User: The target is a SUF system NifU family Fe-S cluster assembly protein from bacteria.

Target sequence: MSLEELYQDLILDHFKNPRNKGPLKEPTASCSLLNPLCGDEIEVNIKDQDNSLPEIKFSGKGCAISQASASMMTELCAGRSREEVLRLCETFRKLMRGEIEPEEAEELQDVLALEGVRKFAPRVKCAVLAWEALEKCLKGQGEV

Starting binder sequence: QFETIEEYIKISEELLANEKLLKTEEGKKLAKKLMENAMKYSNQEPTKEQEAKIAIIEIRLGKLLDKINQ

The two are predicted to dock like this:
């Protein structure tokens, strides 16, 4: 199996079998963002405890890229410190903007399956939407 | 322009499976047209299966056109 085939399978798996999709009871922060270009809407809910993210969920609707990105994000970020999650959000944003190469972003793990999205600019916003919502939650710009 | 999501998917998958055509100017011109018409389906919402296919098509077209421009 080639790396490209593995990446395609990861995207399809996360789209068809999303991790951590659904409501979160008594979240400490919540943020919902809309992509006006295609109508994607992603809500991120977190329970932020002692400067760590023990629980994270997402909900909403959107294209396969936004849904797979949200799923991969929740899996990567759960249980990590707030500081580490914010750094991962910045790394992903830089990757999608082409400011760094995949070899500089190995901390993203399975999220690297999305690296090819940067070659199709209209979908970059879809890929980052959940990450922007998570970032807002962590920076105190979400709702409680 | 493409009238249906299924037409877009069919043409895109056929192009991406045809390595000989992709090396021709006709194939490259079609790839550019498919990229320009991405997300432009008249009043149609894709099914979940169609969304999955579109995502893979878009990534493959983006990488192909990036190679051509280099």
């Amino acid at each position: 199996m080639s790396l490209e085939e593995l990446y395609q399978d990861l995207i399809l798996d996360h789209f068809k079998n999303p991790r951590n999709k659904g409501p979160l009871k008594e979240p400490t922060a919540s943020c919902s963002l809309l992509n006006p270009l295609c109508g994607d809407e992603i809500e991120v809910n977190i329970k932020d405890q002692d400067n760590s993210l023990p629980e994270i969920k997402f909900s909403g609707k959107g294209c396969a890229i936004s849904q797979a990105s949200a799923s991969m994000m929740t899996e990567l970020c759960a249980g990590r410190s707030r500081e580490e999650v914010l750094r991962l959000c910045e790394t992903f944003r830089k990757l999608m903007r082409g400011e760094i190469e995949p070899e500089e972003a190995e901390e993203l793990q399975d999220v690297l399956a999305l690296e090819g999205v940067r070659k199709f600019a209209p979908r970059v916003k879809c890929a980052v939407l959940a990450w922007e919502a998570l970032e807002k939650c962590l920076k105190g710009q979400g709702e409680v | 322009q493409f009238e249906t999501i299924e037409e877009y998917i069919k043409i895109s998958e056929e192009l991406l499976a045809n390595e000989k055509l992709l090396k021709t100017e006709e194939g490259k011109k079609l790839a550019k047209k498919l990229m320009e018409n991405a997300m432009k389906y008249s009043n149609q919402e894709p099914t979940k299966e169609q969304e999955a296919k579109i995502a893979i098509i878009e990534i493959r077209l983006g990488k192909l056109l990036d190679k051509i421009n280099q």

All structures and binding changes here are a computational model's predictions, not experimental observations.

What is the expected binding outcome of E58R?

Reply: Probably much weaker binding. The binder's E58, in helix 4, lies against the target's F120 and forms a salt bridge with its R123. The variant has no reliable docked position, plausibly because arginine puts one positive charge beside another. The starting design remains the baseline.

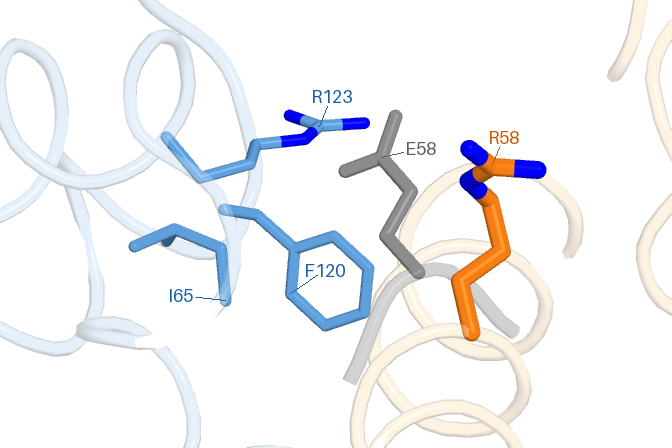
E58R near the target's I65, F120 and R123, with the old side chain gray, the new one orange and target residues blue. The close-ups each come from a single predicted structure, whose polar contacts are dashed; the text follows the consensus of the predictions, so the two can differ.

User: Do M39E and A55W leave affinity intact?

Reply: No, predicted affinity drops sharply. The binder's M39, in helix 3, rests on the target's P122 and R123, while A55, in helix 4, meets the target's I65. The model cannot place this variant with confidence. Burying a charge or crowding in a large ring could each be responsible.

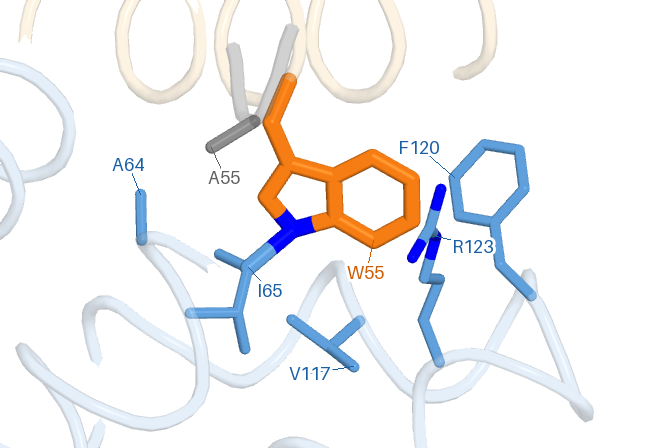
A55W among the target's A64, I65, V117, F120 and R123.

User: Are M39D and E51G likely to be harmful to binding?

Reply: Yes, likely very harmful, with no dependable binding mode. Aspartate is a short, charged substitute for M39, and glycine removes the side chain that E51, in helix 4, lays against the target's F15 and C63. Their effects cannot be separated.

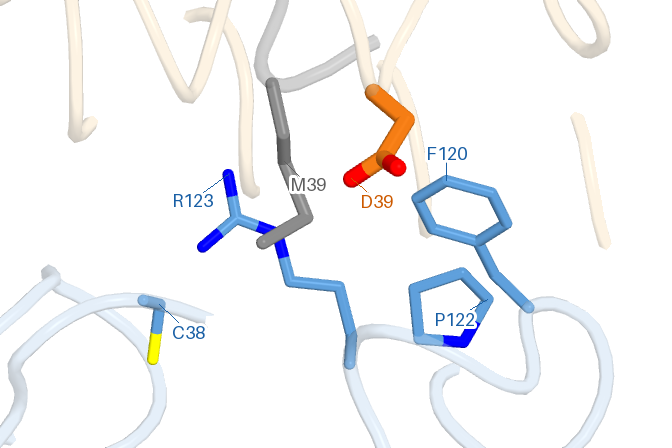
M39D near the target's C38, F120, P122 and R123.

User: Does the R60E, D66E variant bind more tightly than the baseline?

Reply: No, predicted binding is much weaker, and the docking is uncertain. In helix 4, R60 only grazes the target's Q8, while D66 forms a salt bridge with the target's K119. The charge reversal may hurt, or the longer acid may fit that bridge poorly.

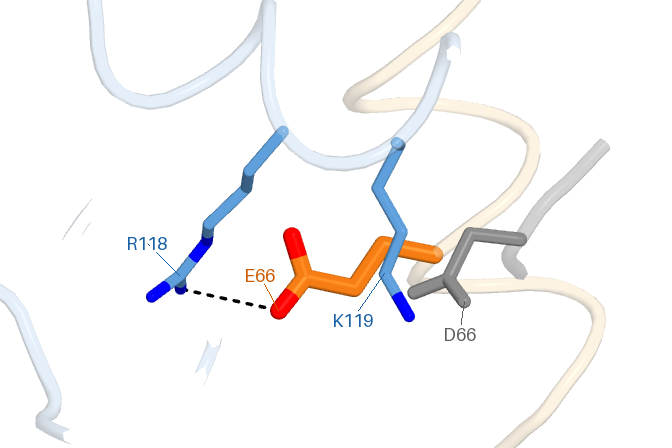
D66E beside the target's R118 and K119.

User: What is the expected outcome of K48M?

Reply: Probably unchanged binding. Lysine and methionine at this helix 4 position both lean on the target's F15, suggesting that the flexible chain matters more than its charge. The swap is not kept.

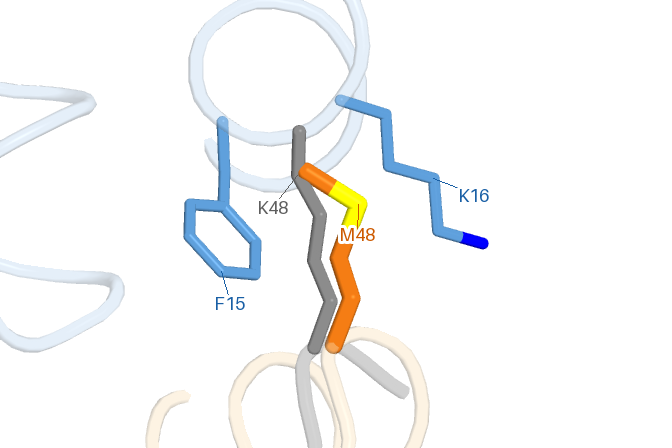
K48M beside the target's F15 and K16.

User: Does affinity stay intact with E51D and E58R?

Reply: No, it is predicted to fall steeply, with no convincing complex. Aspartate shortens the binder's reach toward the target's F15 and C63, but E58R is already damaging alone, so this says little about E51D.

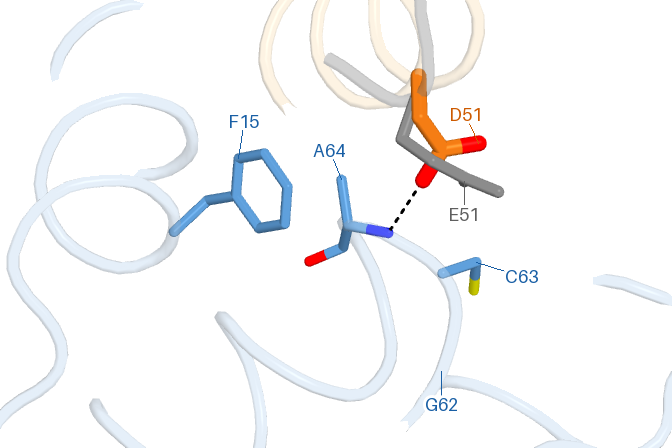
E51D near the target's F15, G62, C63 and A64.

User: Are A38Q, A52R and E58R likely to do harm?

Reply: Yes, likely severe harm, and no clear docking emerges. The binder's A38, in helix 3, touches the target's F120, and A52, in helix 4, touches its F15. Larger residues might crowd those rings, though E58R could explain the loss by itself.

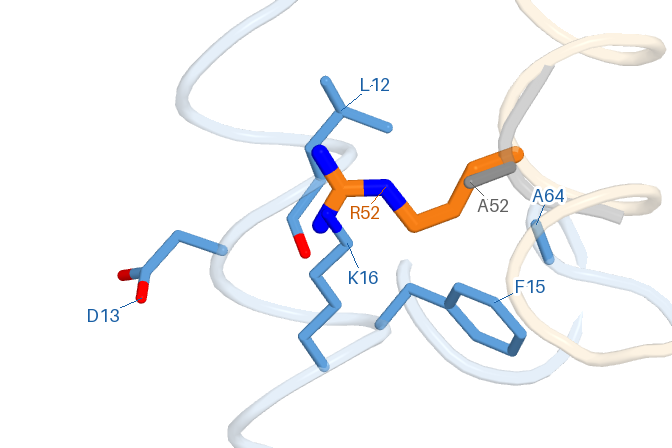
A52R, with the variant laid onto the earlier design's pose, near the target's L12, D13, F15, K16 and A64.

User: Does the K63F variant bind more tightly than the baseline?

Reply: No, modelled binding is weaker. The binder's K63, in helix 4, forms a salt bridge with the target's E115, whereas phenylalanine lies against the target's E4. The binder's M39 also picks up the target's C38, but these contacts apparently cannot replace the charge pair.

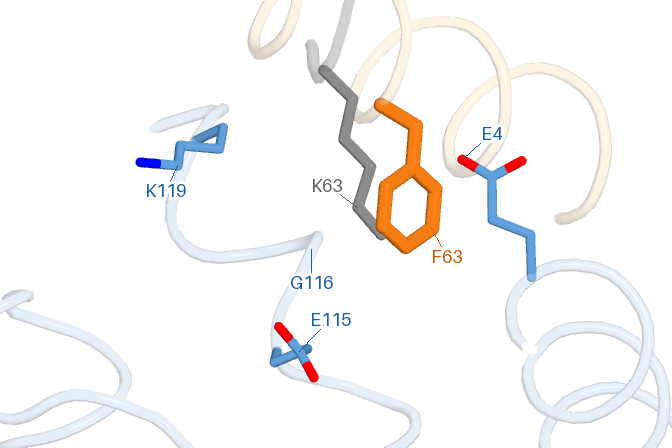
K63F near the target's E4, E115, G116 and K119.

User: What should we expect from M35Y?

Reply: Probably much stronger binding. Methionine and tyrosine at this helix 3 position both press on the target's F120. An aromatic ring may fit it better, and tyrosine can also hydrogen-bond to the backbone of the target's A121. This design becomes the baseline.

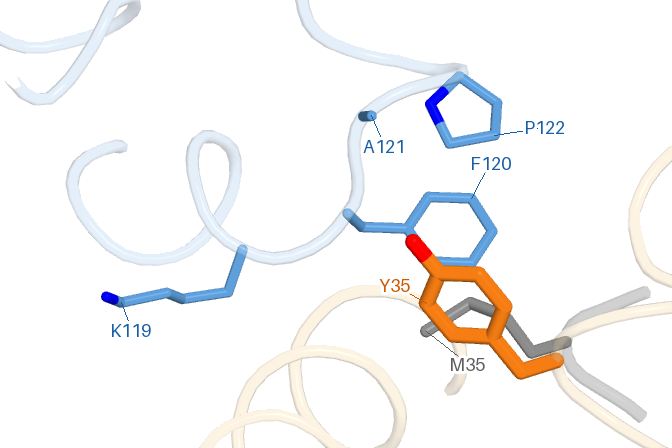
M35Y beside the target's K119, F120, A121 and P122.

User: Do A52G, I56V and E58K preserve affinity?

Reply: No, computed affinity drops greatly, and the binder's placement is unreliable. Two swaps trim helix 4 where A52 meets the target's F15 and I56 meets its Q8 and L12. Lysine brings a positive charge toward the target's R123, a plausible but unisolated cause. The baseline stays.

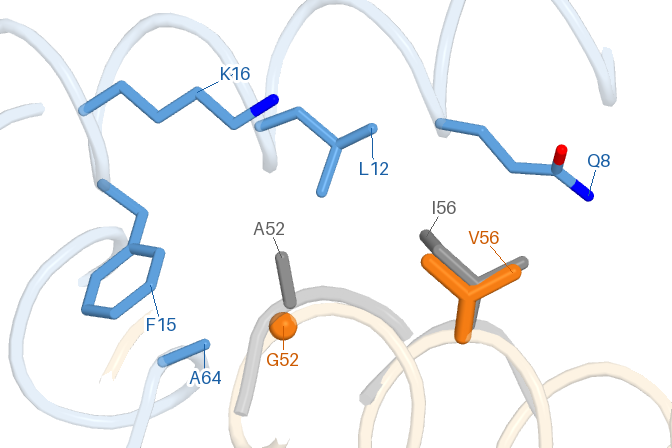
I56V and A52G, with the variant laid onto the earlier design's pose, near the target's Q8, L12, F15, K16 and A64.

User: Are K48M and I54L likely to be harmful?

Reply: No, likely beneficial. M48 keeps the contact with the target's F15, while L54, in helix 4, loses isoleucine's faint touch on the target's R123. The binder's Y35 gains the target's P122 and M39 gains its C38, though the binder's K63 leaves the target's K119. K48M alone looks neutral on the starting design, and these contacts do not settle which swap helps here. Both enter the baseline.

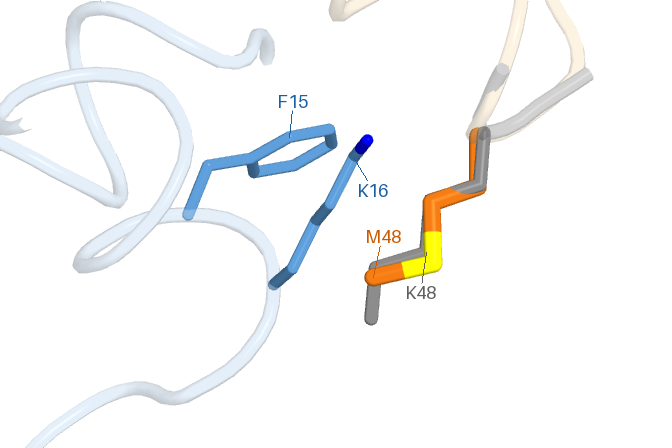
K48M next to the target's F15 and K16.

User: Does the Y41I, A52G, K53R variant bind more tightly than the baseline?

Reply: Yes, it is predicted to bind more tightly. Binder positions 41 and 53 make no lasting target contact before or after, and G52 merely brushes the target's L12, F15 and A64, where alanine rested on F15.

The gain may come from a shift in fit. The binder's M39 reaches the target's F120, S42 hydrogen-bonds to its R123, and K63 returns to its K119. Meanwhile Y35 loses the target's P122 and the hydrogen bond to its A121, and M39 loses its C38. All three swaps join the baseline, with no single one credited.

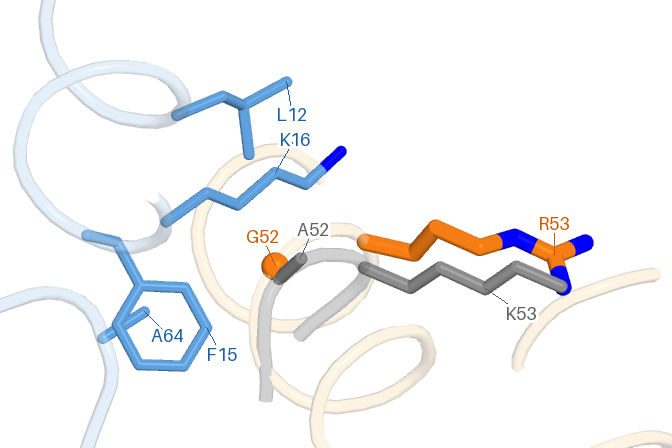
A52G and K53R near the target's L12, F15, K16 and A64.

User: What is the expected outcome of M39L, M48E and E58A?

Reply: Probably much diminished binding. Of methionine's target partners F120, P122 and R123, L39 keeps only P122. E48 holds the target's F15 but loses its K16, and A58 keeps its F120 without the salt bridge to R123. New contacts, from the binder's N43 to the target's L37 backbone and from E51 to the target's C63, seem not to compensate.

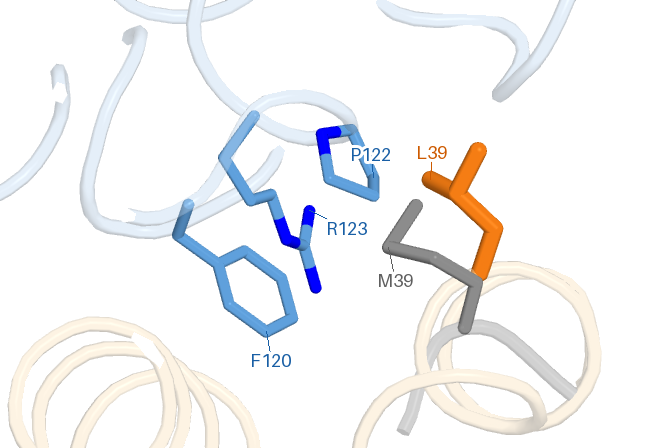
M39L beside the target's F120, P122 and R123.

User: Do A17N and E58Q leave affinity intact?

Reply: Yes, predicted affinity is about the same. Binder position 17, in helix 1, has no steady target contact either way. Q58 still lies on the target's F120 and trades the salt bridge with its R123 for a hydrogen bond, suggesting that a neutral polar partner can suffice. The baseline is unchanged.

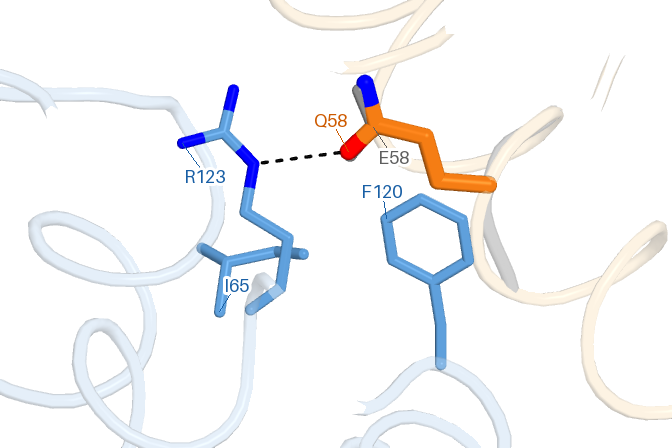
E58Q near the target's I65, F120 and R123.

User: Is E51L likely to hurt binding?

Reply: Yes, likely badly, leaving no trustworthy docking. The binder's E51 rests on the target's F15, which might seem to suit leucine, so that contact does not explain the loss. Glutamate's shape or polar tip may matter.

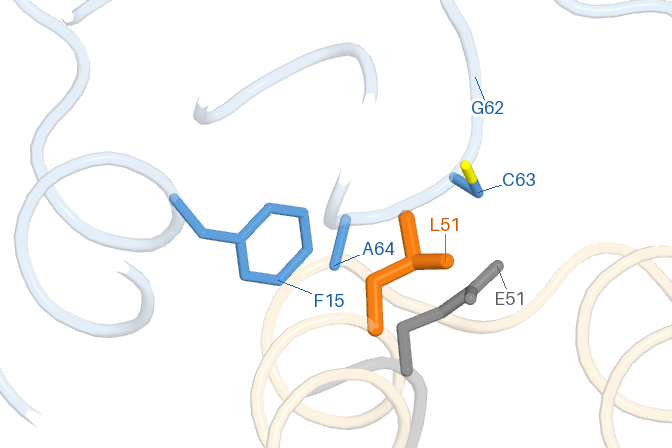
E51L near the target's F15, G62, C63 and A64.

User: Does the E51N, E58M, G62L variant bind more tightly than the baseline?

Reply: No, binding is expected to be far weaker, with no settled binding mode. Asparagine shortens the side chain facing the target's F15, and methionine offers its R123 no good polar partner. Leucine adds bulk in helix 4 where G62 skims the target's K119 and F120. Any of these could contribute.

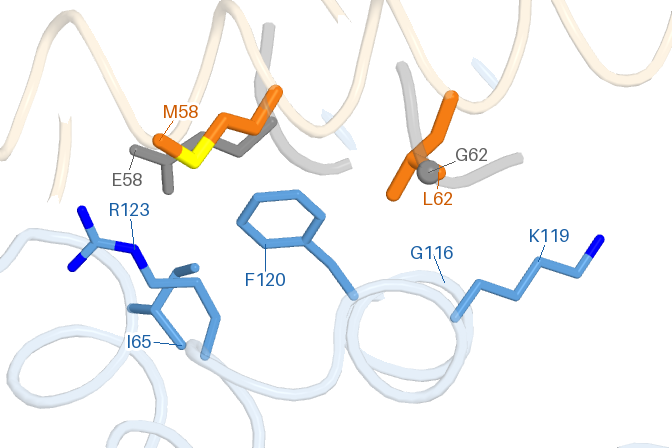
E58M and G62L near the target's I65, G116, K119, F120 and R123.

User: What is the expected outcome of A38H, S42D and E58W?

Reply: Probably much weaker binding. The binder's H38 still touches the target's F120, and D42 turns serine's hydrogen bond with the target's R123 into a salt bridge. W58 covers both target residues but loses glutamate's bridge.

The binder's M39 loses those same two partners and M48 loses the target's K16, although Y35, E51 and I56 gain the target's K119, C63 and I11, respectively. The bulky rings may displace a better fit.

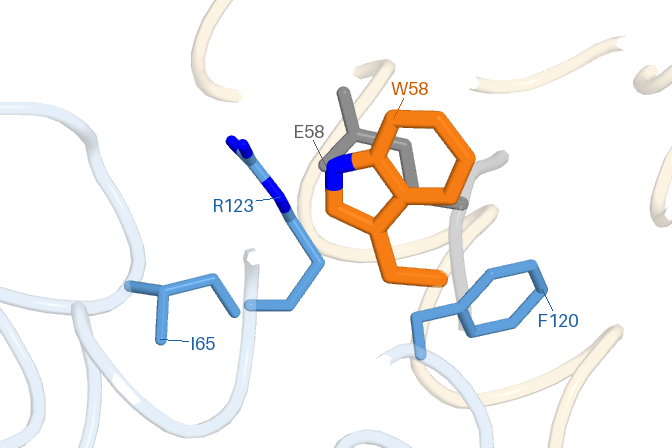
E58W beside the target's I65, F120 and R123.

User: Does affinity survive A38V, M39H and K63R?

Reply: No, modelled affinity falls sharply, and the complex is poorly defined. Valine and histidine alter the binder's packing around the target's F120, P122 and R123, while arginine keeps the charge facing its E115 but changes the geometry. The cause cannot be assigned to one swap.

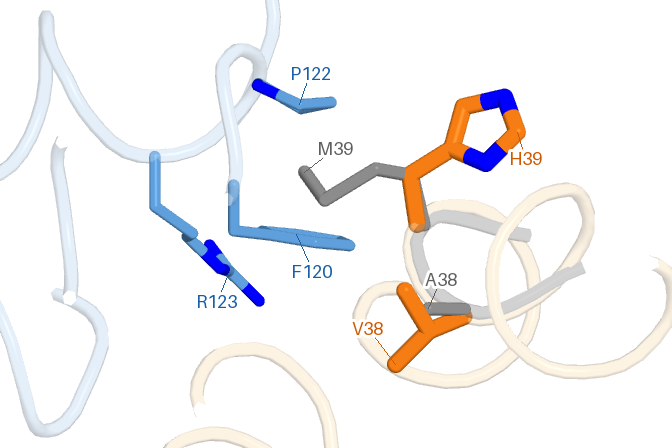
M39H and A38V, with the variant laid onto the earlier design's pose, near the target's F120, P122 and R123.

User: Which design is best overall, and what does this target want from a binder?

Reply: The best carries M35Y, Y41I, K48M, A52G, K53R and I54L. It is predicted to bind far better than the start, with a confidently modelled interface.

Final binder sequence: QFETIEEYIKISEELLANEKLLKTEEGKKLAKKLYENAMKISNQEPTMEQEGRLAIIEIRLGKLLDKINQ

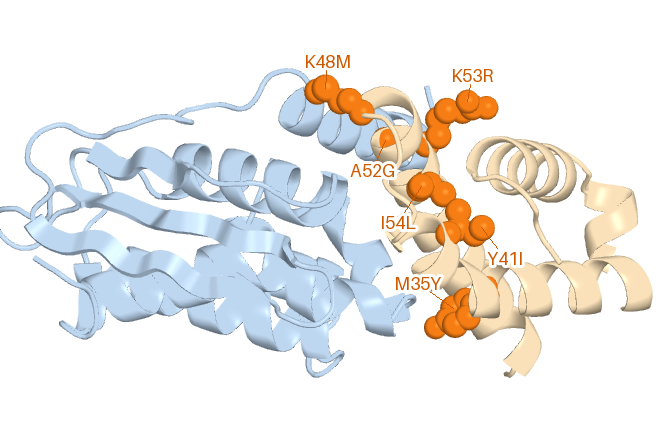
The whole final complex, with the target pale blue, the binder pale orange and side chains that differ from the start as orange spheres.

The predictions favor surrounding the target's F120, P122 and R123 with binder helices 3 and 4. Tyrosine at binder position 35 is the clearest single gain. Small A38 and flexible M39 accompany it, though their replacements appear only alongside other swaps. The target's R123 takes polar partners: S42, and glutamate or apparently glutamine at 58.

Along helix 4, the favored design sets M48 and E51 against the target's F15, small A55 against its I65, I56 against its Q8 and L12, and I59 against its G116 and V117. The binder's K63 and D66 pair with the target's E115 and K119.

The predictions argue most directly against arginine at binder position 58, leucine at 51 and phenylalanine at 63. Combined swaps also suggest caution with lysine at 58, acids at 39 and added bulk at 38, 55 or 62.